Biochemist: The target is Virulence associated protein C from Cyanophyceae, possibly a single domain of it: MTYQYLLDTNILSDFIKNPQGRVFRNLARVGSDTVCTSIIVACELSFGAQKRNSPPLSDRIQSILEHITVLPLERPTHQYYGVLRCTLEQQGTPIGPMDLLIAAHALSLNLGSRLKRDKINGTVGRSAPHCPGLS

The starting binder is a nanobody, numbered sequentially along its chain: QVQLQESGGGLVQAGGSLRLSCAASGRGLNLPEMGWYRQAPGKERELVATIMSNGVIEYADSVRGRFTIARDNAKNTVYLQMNSLNPEDTAVYYCNALYQPPGSPFLKAYWGQGTQVTVSS

Modelled complex:
């Protein structure tokens, strides 16, 4: 099984709100079996469902997670995390810790982390910029 | 399972017209969107037009004003009227349908075999 995209929390949240929106329509055309998500994303969606305390929302999130491959967080994600965090801090553009883990997860698998609204083939992964002190 | 059958391709002189048809068959069809894509030799497959079951339409800029998409929901059939054809419209035209499986939150795409459209100068 070869994946091309790792869907982040924003993409899956958009699908929950707009189940036939353009992103998911275009994803169907390139092959929905080419996408996966992170266990970190599943954690965030599950927290959101619990916080809302809405059985219909919880059921929808569970249905989505049962129909998409949820990948475990494994080596070498920690190496990509270190480089990415260092780079973003040096650039003065830090991101939330969960978003950072998701981005590192996608980079470790050489996958895009989200889809552009207008193009299914767009790259959504983050670059691994140079980080002084890791050479 | 959805099967798509295209028809209406062929050879036409520049400035001419063609009408493509694509009929979907299968059990319990729920097709939120149908449309047409095309692929010229050496190029990537590209959008031509889509139409949702609620009537929302999208066209590629290159065909806007010349092509018209229409859909008969009762027959699960989509049509593409192509007017003012030019040689740059030469391609294999593929029918596409997005299917909503019962009990699934995700759409599944089906493609036709393609029909050749050739516009001679």
């Amino acid at each position: 099984m070869t994946y091309q995209y790792l869907l982040d929390t924003n993409i899956l949240s958009d699908f929950i709100k707009n189940p036939q929106g353009r992103v998911f329509r275009n994803l169907a055309r390139v092959g929905s079996d080419t996408v996966c998500t992170s266990i970190i994303v599943a954690c965030e969606l599950s927290f959101g469902a619990q916080k809302r305390n809405s059985p219909p929302l919880s059921d929808r999130i569970q249905s989505i997670l049962e129909h998409i491959t949820v990948l475990p967080l494994e080596r070498p994600t920690h190496q990509y995390y270190g480089v990415l965090r260092c780079t973003l801090e040096q650039q003065g553009t830090p991101i939330g810790p969960m978003d950072l883990l998701i981005a590192a997860h996608a980079l470790s698998l050489n996958l895009g982390s989200r889809l552009k609204r207008d193009k299914i083939n767009g790259t959504v992964g983050r670059s691994a910029p140079h980080c002084p002190g890791l050479s | 399972q959805v099967q798509l059958q295209e028809s209406g391709g062929g050879l036409v002189q520049a400035g001419g017209s063609l009408r493509l048809s694509c009929a979907a068959s299968g059990r319990g069809l729920n097709l939120p969107e149908m449309g047409w894509y095309r692929q010229a030799p050496g190029k990537e497959r590209e959008l031509v037009a889509t139409i949702m079951s609620n009537g929302v339409i999208e066209y590629a800029d290159s065909v806007r004003g010349r092509f018209t998409i229409a859909r008969d929901n009762a027959k699960n059939t989509v049509y593409l009227q192509m007017n003012s054809l030019n040689p740059e419209d030469t391609a294999v035209y593929y029918c596409n349908a997005l299917y909503q499986p019962p009990g699934s939150p995700f759409l599944k795409a089906y493609w036709g075999q393609g029909t050749q459209v050739t516009v001679s100068s």

Where does it sit?

Structural biologist: On a mostly helical surface of the target, which includes the basic residues R22, R25 and R29, with I64, H67 and I68 alongside. The nanobody approaches with its CDR loops and some framework residues. Every structure here is a model, and every verdict on binding is a prediction drawn from the modeled interface.

Biochemist: What does M52Y/L107D do?

Structural biologist: Predicted binding is far weaker than for the starting design. M52 in CDR2 grazes the target's R25 and L107 in CDR3 packs against it, but the candidate has no reliable pose, so neither substitution can be singled out.

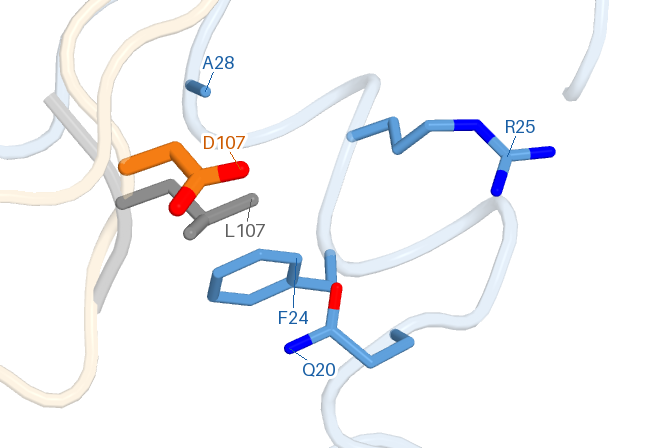
L107D near target Q20, F24, R25 and A28, with the old side chain gray, the new one orange and target residues blue. These views use one predicted model apiece and draw its polar contacts as dashes; a bond that most other predictions lack is treated as absent in the text.

Biochemist: And E33D/S104R?

Structural biologist: It comes out behind in the prediction. In CDR1, D33 keeps the glutamate's salt bridges to target R25 and R29. In CDR3, R104 hydrogen-bonds to target H67, which serine only brushes. These contacts don't explain the decline.

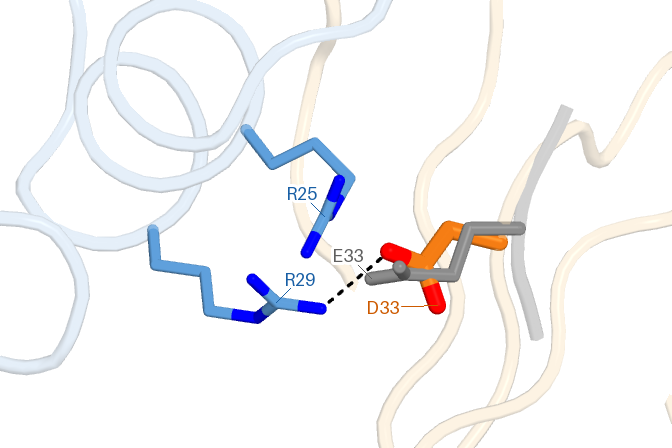
E33D with target R25 and R29.

Biochemist: How about L98I/L107I, both in CDR3?

Structural biologist: That is a poorer predicted binder. I98 still lies against target R25 and R29, and I107 adds F24 and A28 to its R25 contact. However, the binder's P105 loses target I64 and H67, and its F106 loses I68. Branching close to the backbone may reposition the loop.

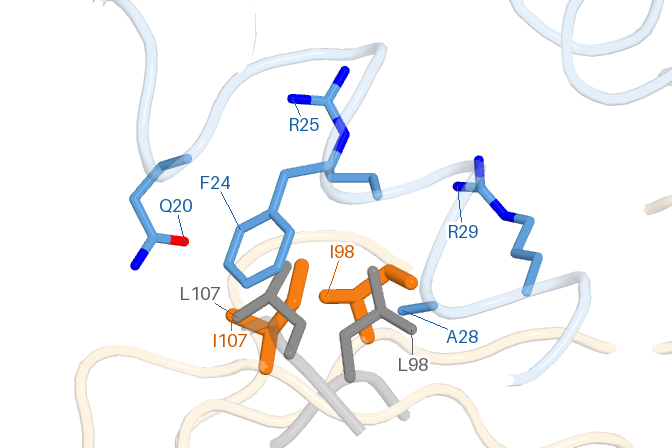
L98I/L107I among target F24, R25, A28 and R29.

Biochemist: What about F106V alone?

Structural biologist: It is predicted to be deleterious. The CDR3 phenylalanine packs against target F15, H67 and I68, and valine no longer reaches I68. The smaller side chain probably covers less of this largely hydrophobic patch.

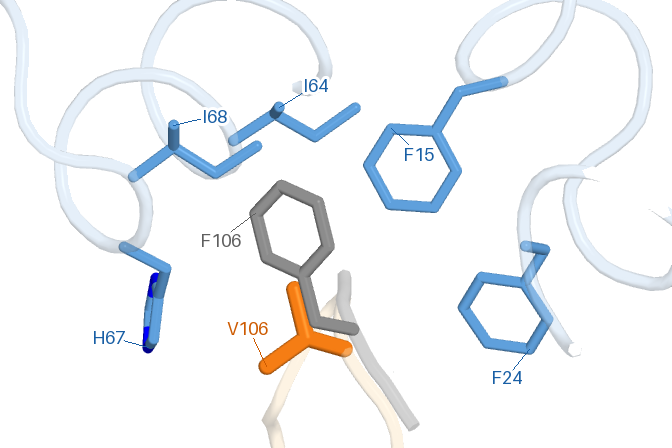
F106V with target F15, H67 and I68.

Biochemist: How does N96Y/F106H fare?

Structural biologist: It falls far behind in the prediction, with no dependable pose. The CDR3 asparagine that hydrogen-bonds to target R29 becomes much bulkier, and the ring at 106 becomes more polar. Either could be responsible.

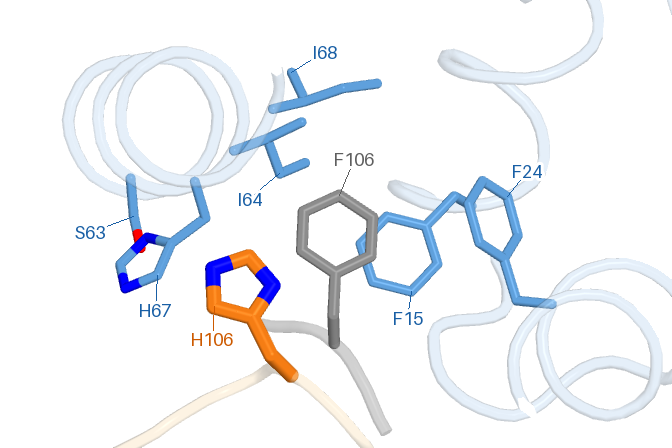
F106H near target F15, H67 and I68, with the variant laid onto the earlier design's pose.

Biochemist: And E58Y, in CDR2?

Structural biologist: It is predicted to bind more weakly. E58 forms a salt bridge with target R22, whereas tyrosine finds no stable partner, and the binder's F106 also slips off target I68. The charge pairing appears to help hold the nanobody in place.

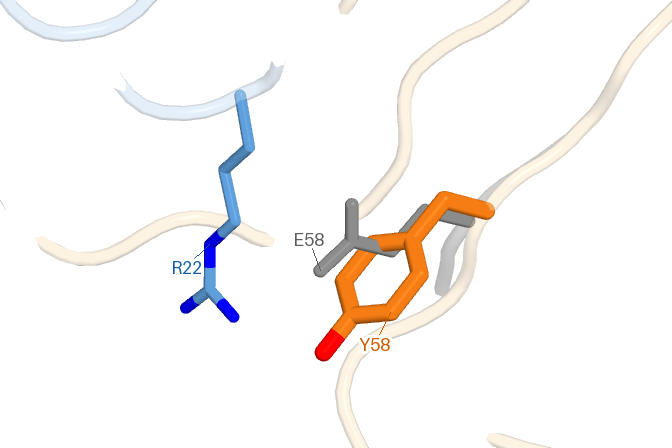
E58Y beside target R22.

Biochemist: What happens with E33W/A109V?

Structural biologist: Predicted binding is much weaker, and the placement is uncertain. Tryptophan removes the charge that pairs with target R25 and R29, while valine enlarges a CDR3 residue lying against target A28 and R29. Lost salt bridges and crowding are both plausible causes.

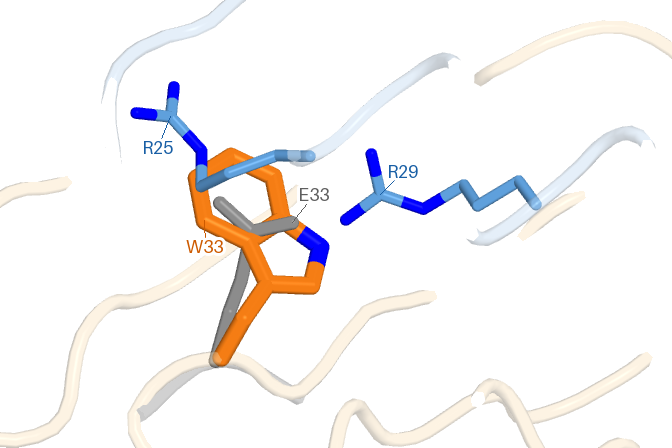
E33W near target R25 and R29, with the variant laid onto the earlier design's pose.

Biochemist: What about L107S?

Structural biologist: It is predicted to be beneficial and becomes the current lead. Leucine rests on target R25, whereas serine touches F24. The binder's P32 and Q100 also reach F24, and its L98 moves from target R29 to A28, although N96 loses its hydrogen bond to R29. The gain may come from the loops settling differently around F24.

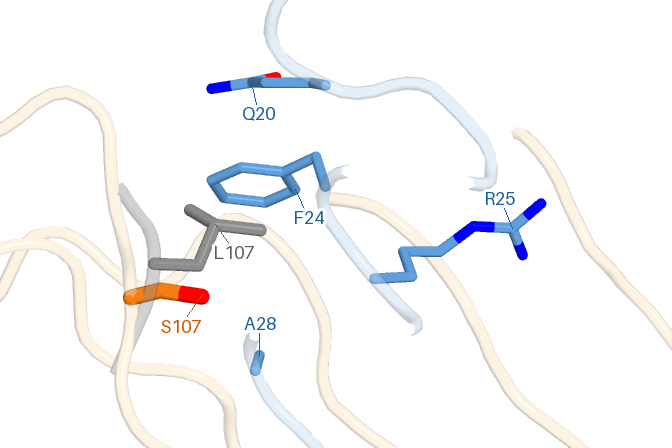
L107S among target F24, R25 and A28.

Biochemist: And S104N/K108Y on that background?

Structural biologist: It is predicted to bind more tightly, so both substitutions carry forward. N104 packs against target H67, which serine only skims. Y108 lies on target S32, whereas lysine hardly meets A28. The binder's P105 gains target S63, and the backbone of S107 hydrogen-bonds to S32. CDR3 seems better seated, though the credit cannot be divided.

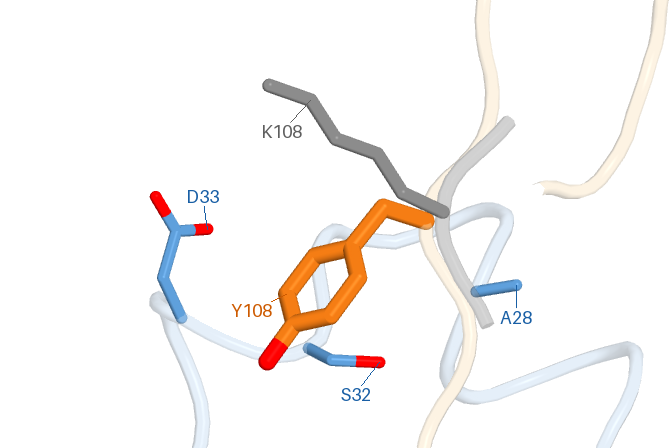
K108Y near target A28 and S32.

Biochemist: How does L98T/S107D compare?

Structural biologist: It is a much poorer predicted binder than the current lead, without a trustworthy pose. Threonine shortens the side chain lying on target R25 and A28, and aspartate brings charge next to the F24 ring. Both candidates with D107 fare badly, but each carries another substitution.

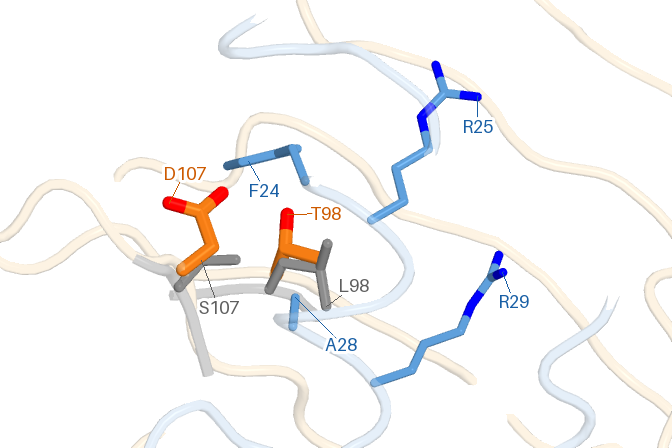
L98T/S107D near target F24, R25 and A28.

Biochemist: What does T50K/A109V give?

Structural biologist: Far weaker predicted binding. T50 in CDR2 hydrogen-bonds to target R25, while lysine scarcely touches it and brings a like charge close. V109 packs against target A28, but the binder loses E58's salt bridge to R25, present in the current lead, and Y108's contact with S32. Repulsion may contribute, though valine could too.

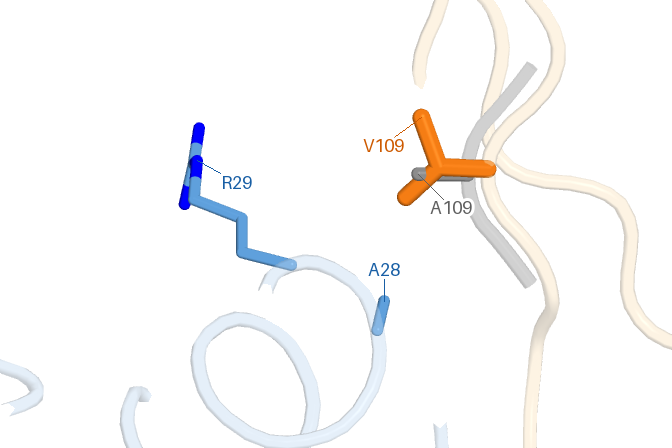
A109V with target A28 and R29.

Biochemist: And M52E/S107L?

Structural biologist: It comes out behind in the prediction. M52 only brushes target Q20, whereas E52 makes a salt bridge with R25, but E58 loses its own to that arginine. L107 keeps serine's contacts, and binder L98, A109 and W111 gain target R29, while binder P32 and Q100 leave F24. The new charge pair may simply replace an existing one.

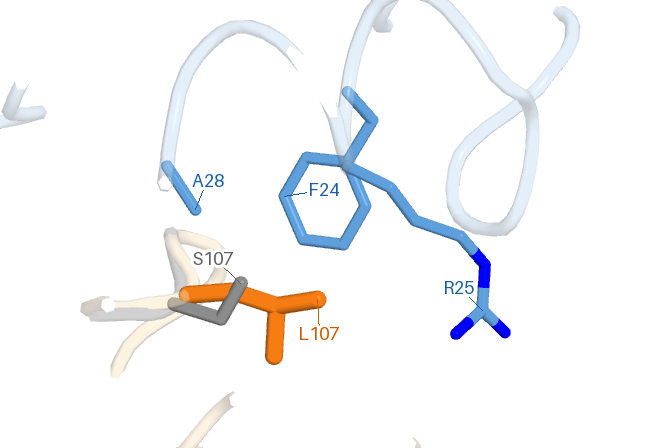
S107L among target F24, R25 and A28.

Biochemist: What about Y99N/S107Y?

Structural biologist: Predicted binding is stronger, and this candidate becomes the current lead. Y107 keeps the F24 contact and the backbone hydrogen bond to target S32, and adds packing on R25 and a hydrogen bond to the backbone of P19. The binder's F106 gains F24, while its P32 loses F24 and E58 loses R25. Neither residue at CDR3 position 99 contacts the target consistently. Y107, with its broad ring and hydroxyl, is the likelier contributor, but N99 could affect the loop's shape.

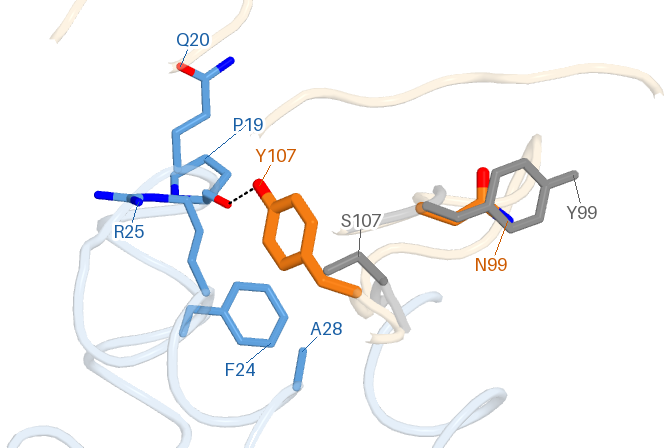
Y99N/S107Y with target P19, F24 and R25, the old binder laid onto the new pose.

Biochemist: How does F106Y/Y108V do?

Structural biologist: It is predicted to be strongly deleterious, and no convincing pose emerges. In the current lead, F106 nestles among target F24, L27, S32, I64, H67 and I68, where an added hydroxyl may fit poorly. Valine also removes the ring that rests on S32.

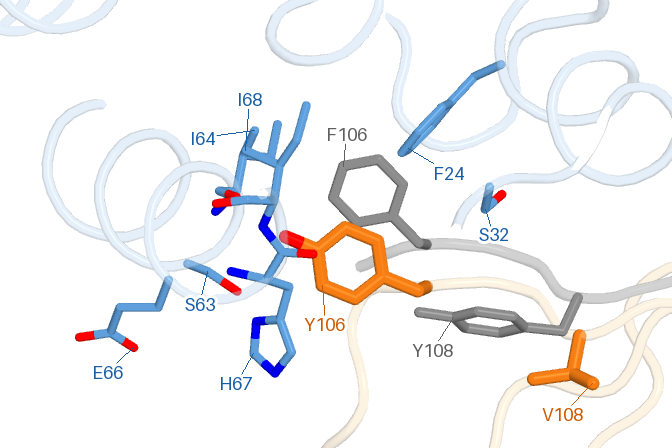
F106Y/Y108V near target F24, S32, I64, H67 and I68, with the variant laid onto the earlier design's pose.

Biochemist: And F106V/A109E?

Structural biologist: It is predicted to bind far more weakly, again with an uncertain pose. Valine at 106 is already unfavorable alone in the starting design. Glutamate might seem to suit target R29, but it could crowd the spot where alanine meets A28 and R29.

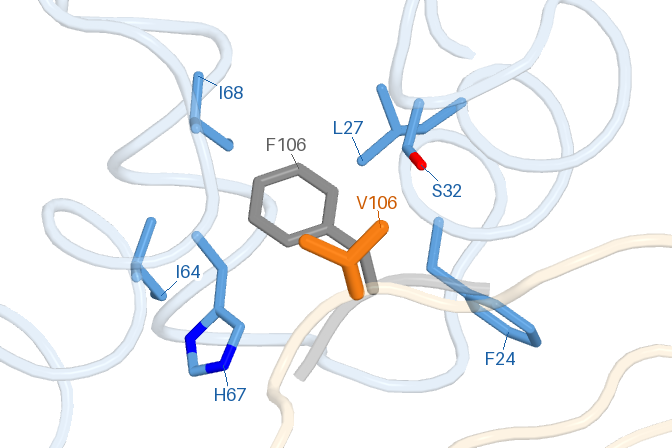
F106V near target F24, L27, I64, H67 and I68.

Biochemist: What is the result for E58Y/N104S?

Structural biologist: It lands far behind in the prediction, and the pose shifts. Y58 packs against target R22 but cannot form glutamate's salt bridge. S104 gives up asparagine's contact with target H67, and neighboring P105 loses S63, I64 and H67, though F106 picks up S63. Weakening separate anchors together may let the binder slide.

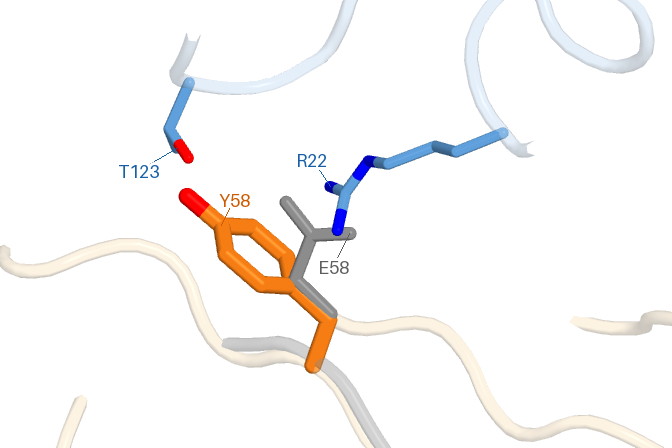
E58Y with target R22 and T123, the old binder laid onto the new pose.

Biochemist: How about E33I/N96D?

Structural biologist: Predicted binding is much weaker, with no credible pose. Isoleucine cannot make E33's salt bridges to target R25 and R29. Aspartate replaces an asparagine that hydrogen-bonds to R29, and although it could in principle pair with that arginine, it evidently doesn't rescue the candidate.

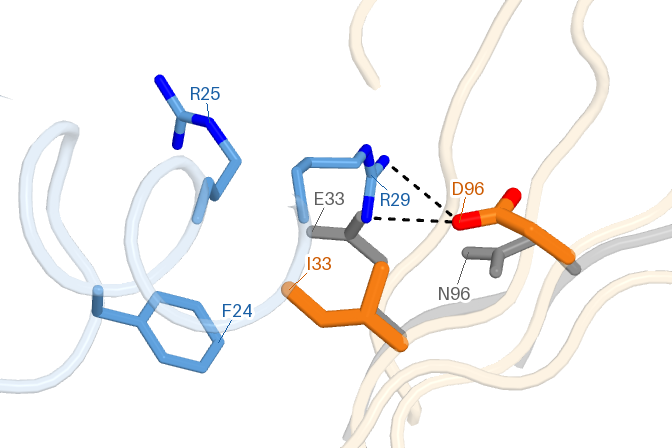
E33I/N96D near target R25 and R29.

Biochemist: And F106I alone?

Structural biologist: It is a far poorer predicted binder. Isoleucine keeps target F24, H67 and I68 and touches F15, but loses L27, S32 and I64. The binder's P105 also gains F15, while M52 leaves R25. Hydrophobicity alone seems insufficient, and the pocket probably suits phenylalanine's size and flat shape.

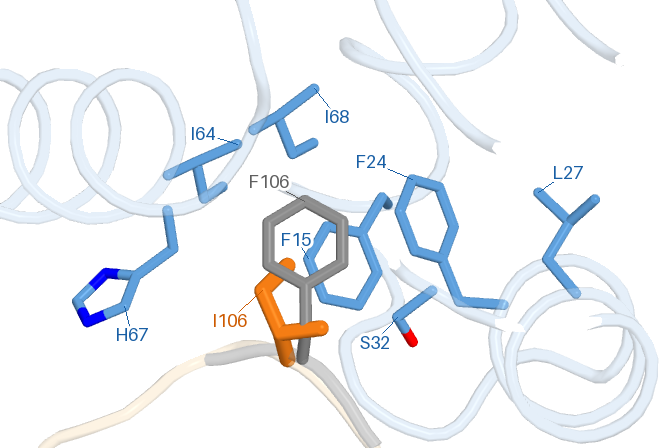
F106I among target F15, F24, L27, S32, I64, H67 and I68.

Biochemist: Which design is best overall?

Structural biologist: The one carrying Y99N/S104N/L107Y/K108Y relative to the start, all in CDR3. It is predicted to bind far more tightly than the starting design, and its interface is modeled with confidence. Its sequence is: QVQLQESGGGLVQAGGSLRLSCAASGRGLNLPEMGWYRQAPGKERELVATIMSNGVIEYADSVRGRFTIARDNAKNTVYLQMNSLNPEDTAVYYCNALNQPPGNPFYYAYWGQGTQVTVSS

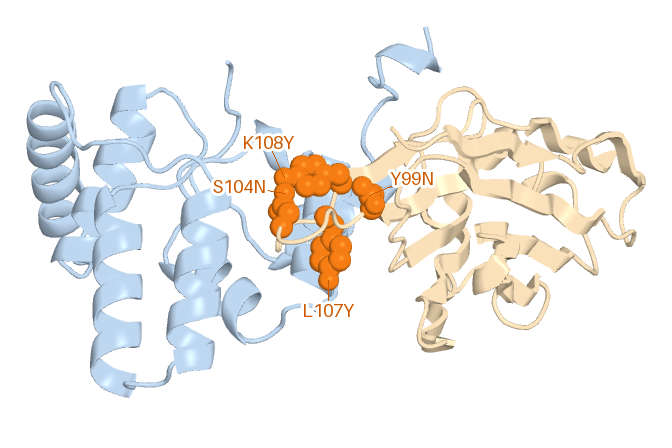
The final complex, with the target pale blue, the binder pale orange and side chains that differ from the start as orange spheres.

Biochemist: So what does this target want from a binder?

Structural biologist: The predictions favor acidic and polar partners for its arginines. The binder's E33 pairs with target R25 and R29, E58 pairs with R22, and Y37 and N96 hydrogen-bond to R29, while L98, A109 and W111 pack around that arginine.

They also favor a CDR3 that fits the neighboring hydrophobic surface closely. That means phenylalanine at 106 among target F24, L27, I64, H67 and I68, supported by N104 and P105 against H67 and by Y108 against S32. At 107, serine is preferred to leucine, and the best design has a tyrosine that spans F24 and R25 and hydrogen-bonds to P19.

The clearest things to avoid are smaller aliphatic residues at 106 and trading the glutamate at 58 for tyrosine. Replacing E33, enlarging A109, and introducing lysine at 50 or aspartate at 107 also look unfavorable, although that evidence comes only from paired substitutions. An added salt bridge or hydrogen bond does not guarantee stronger predicted binding, so judge each substitution by the contacts it disturbs as well as those it makes.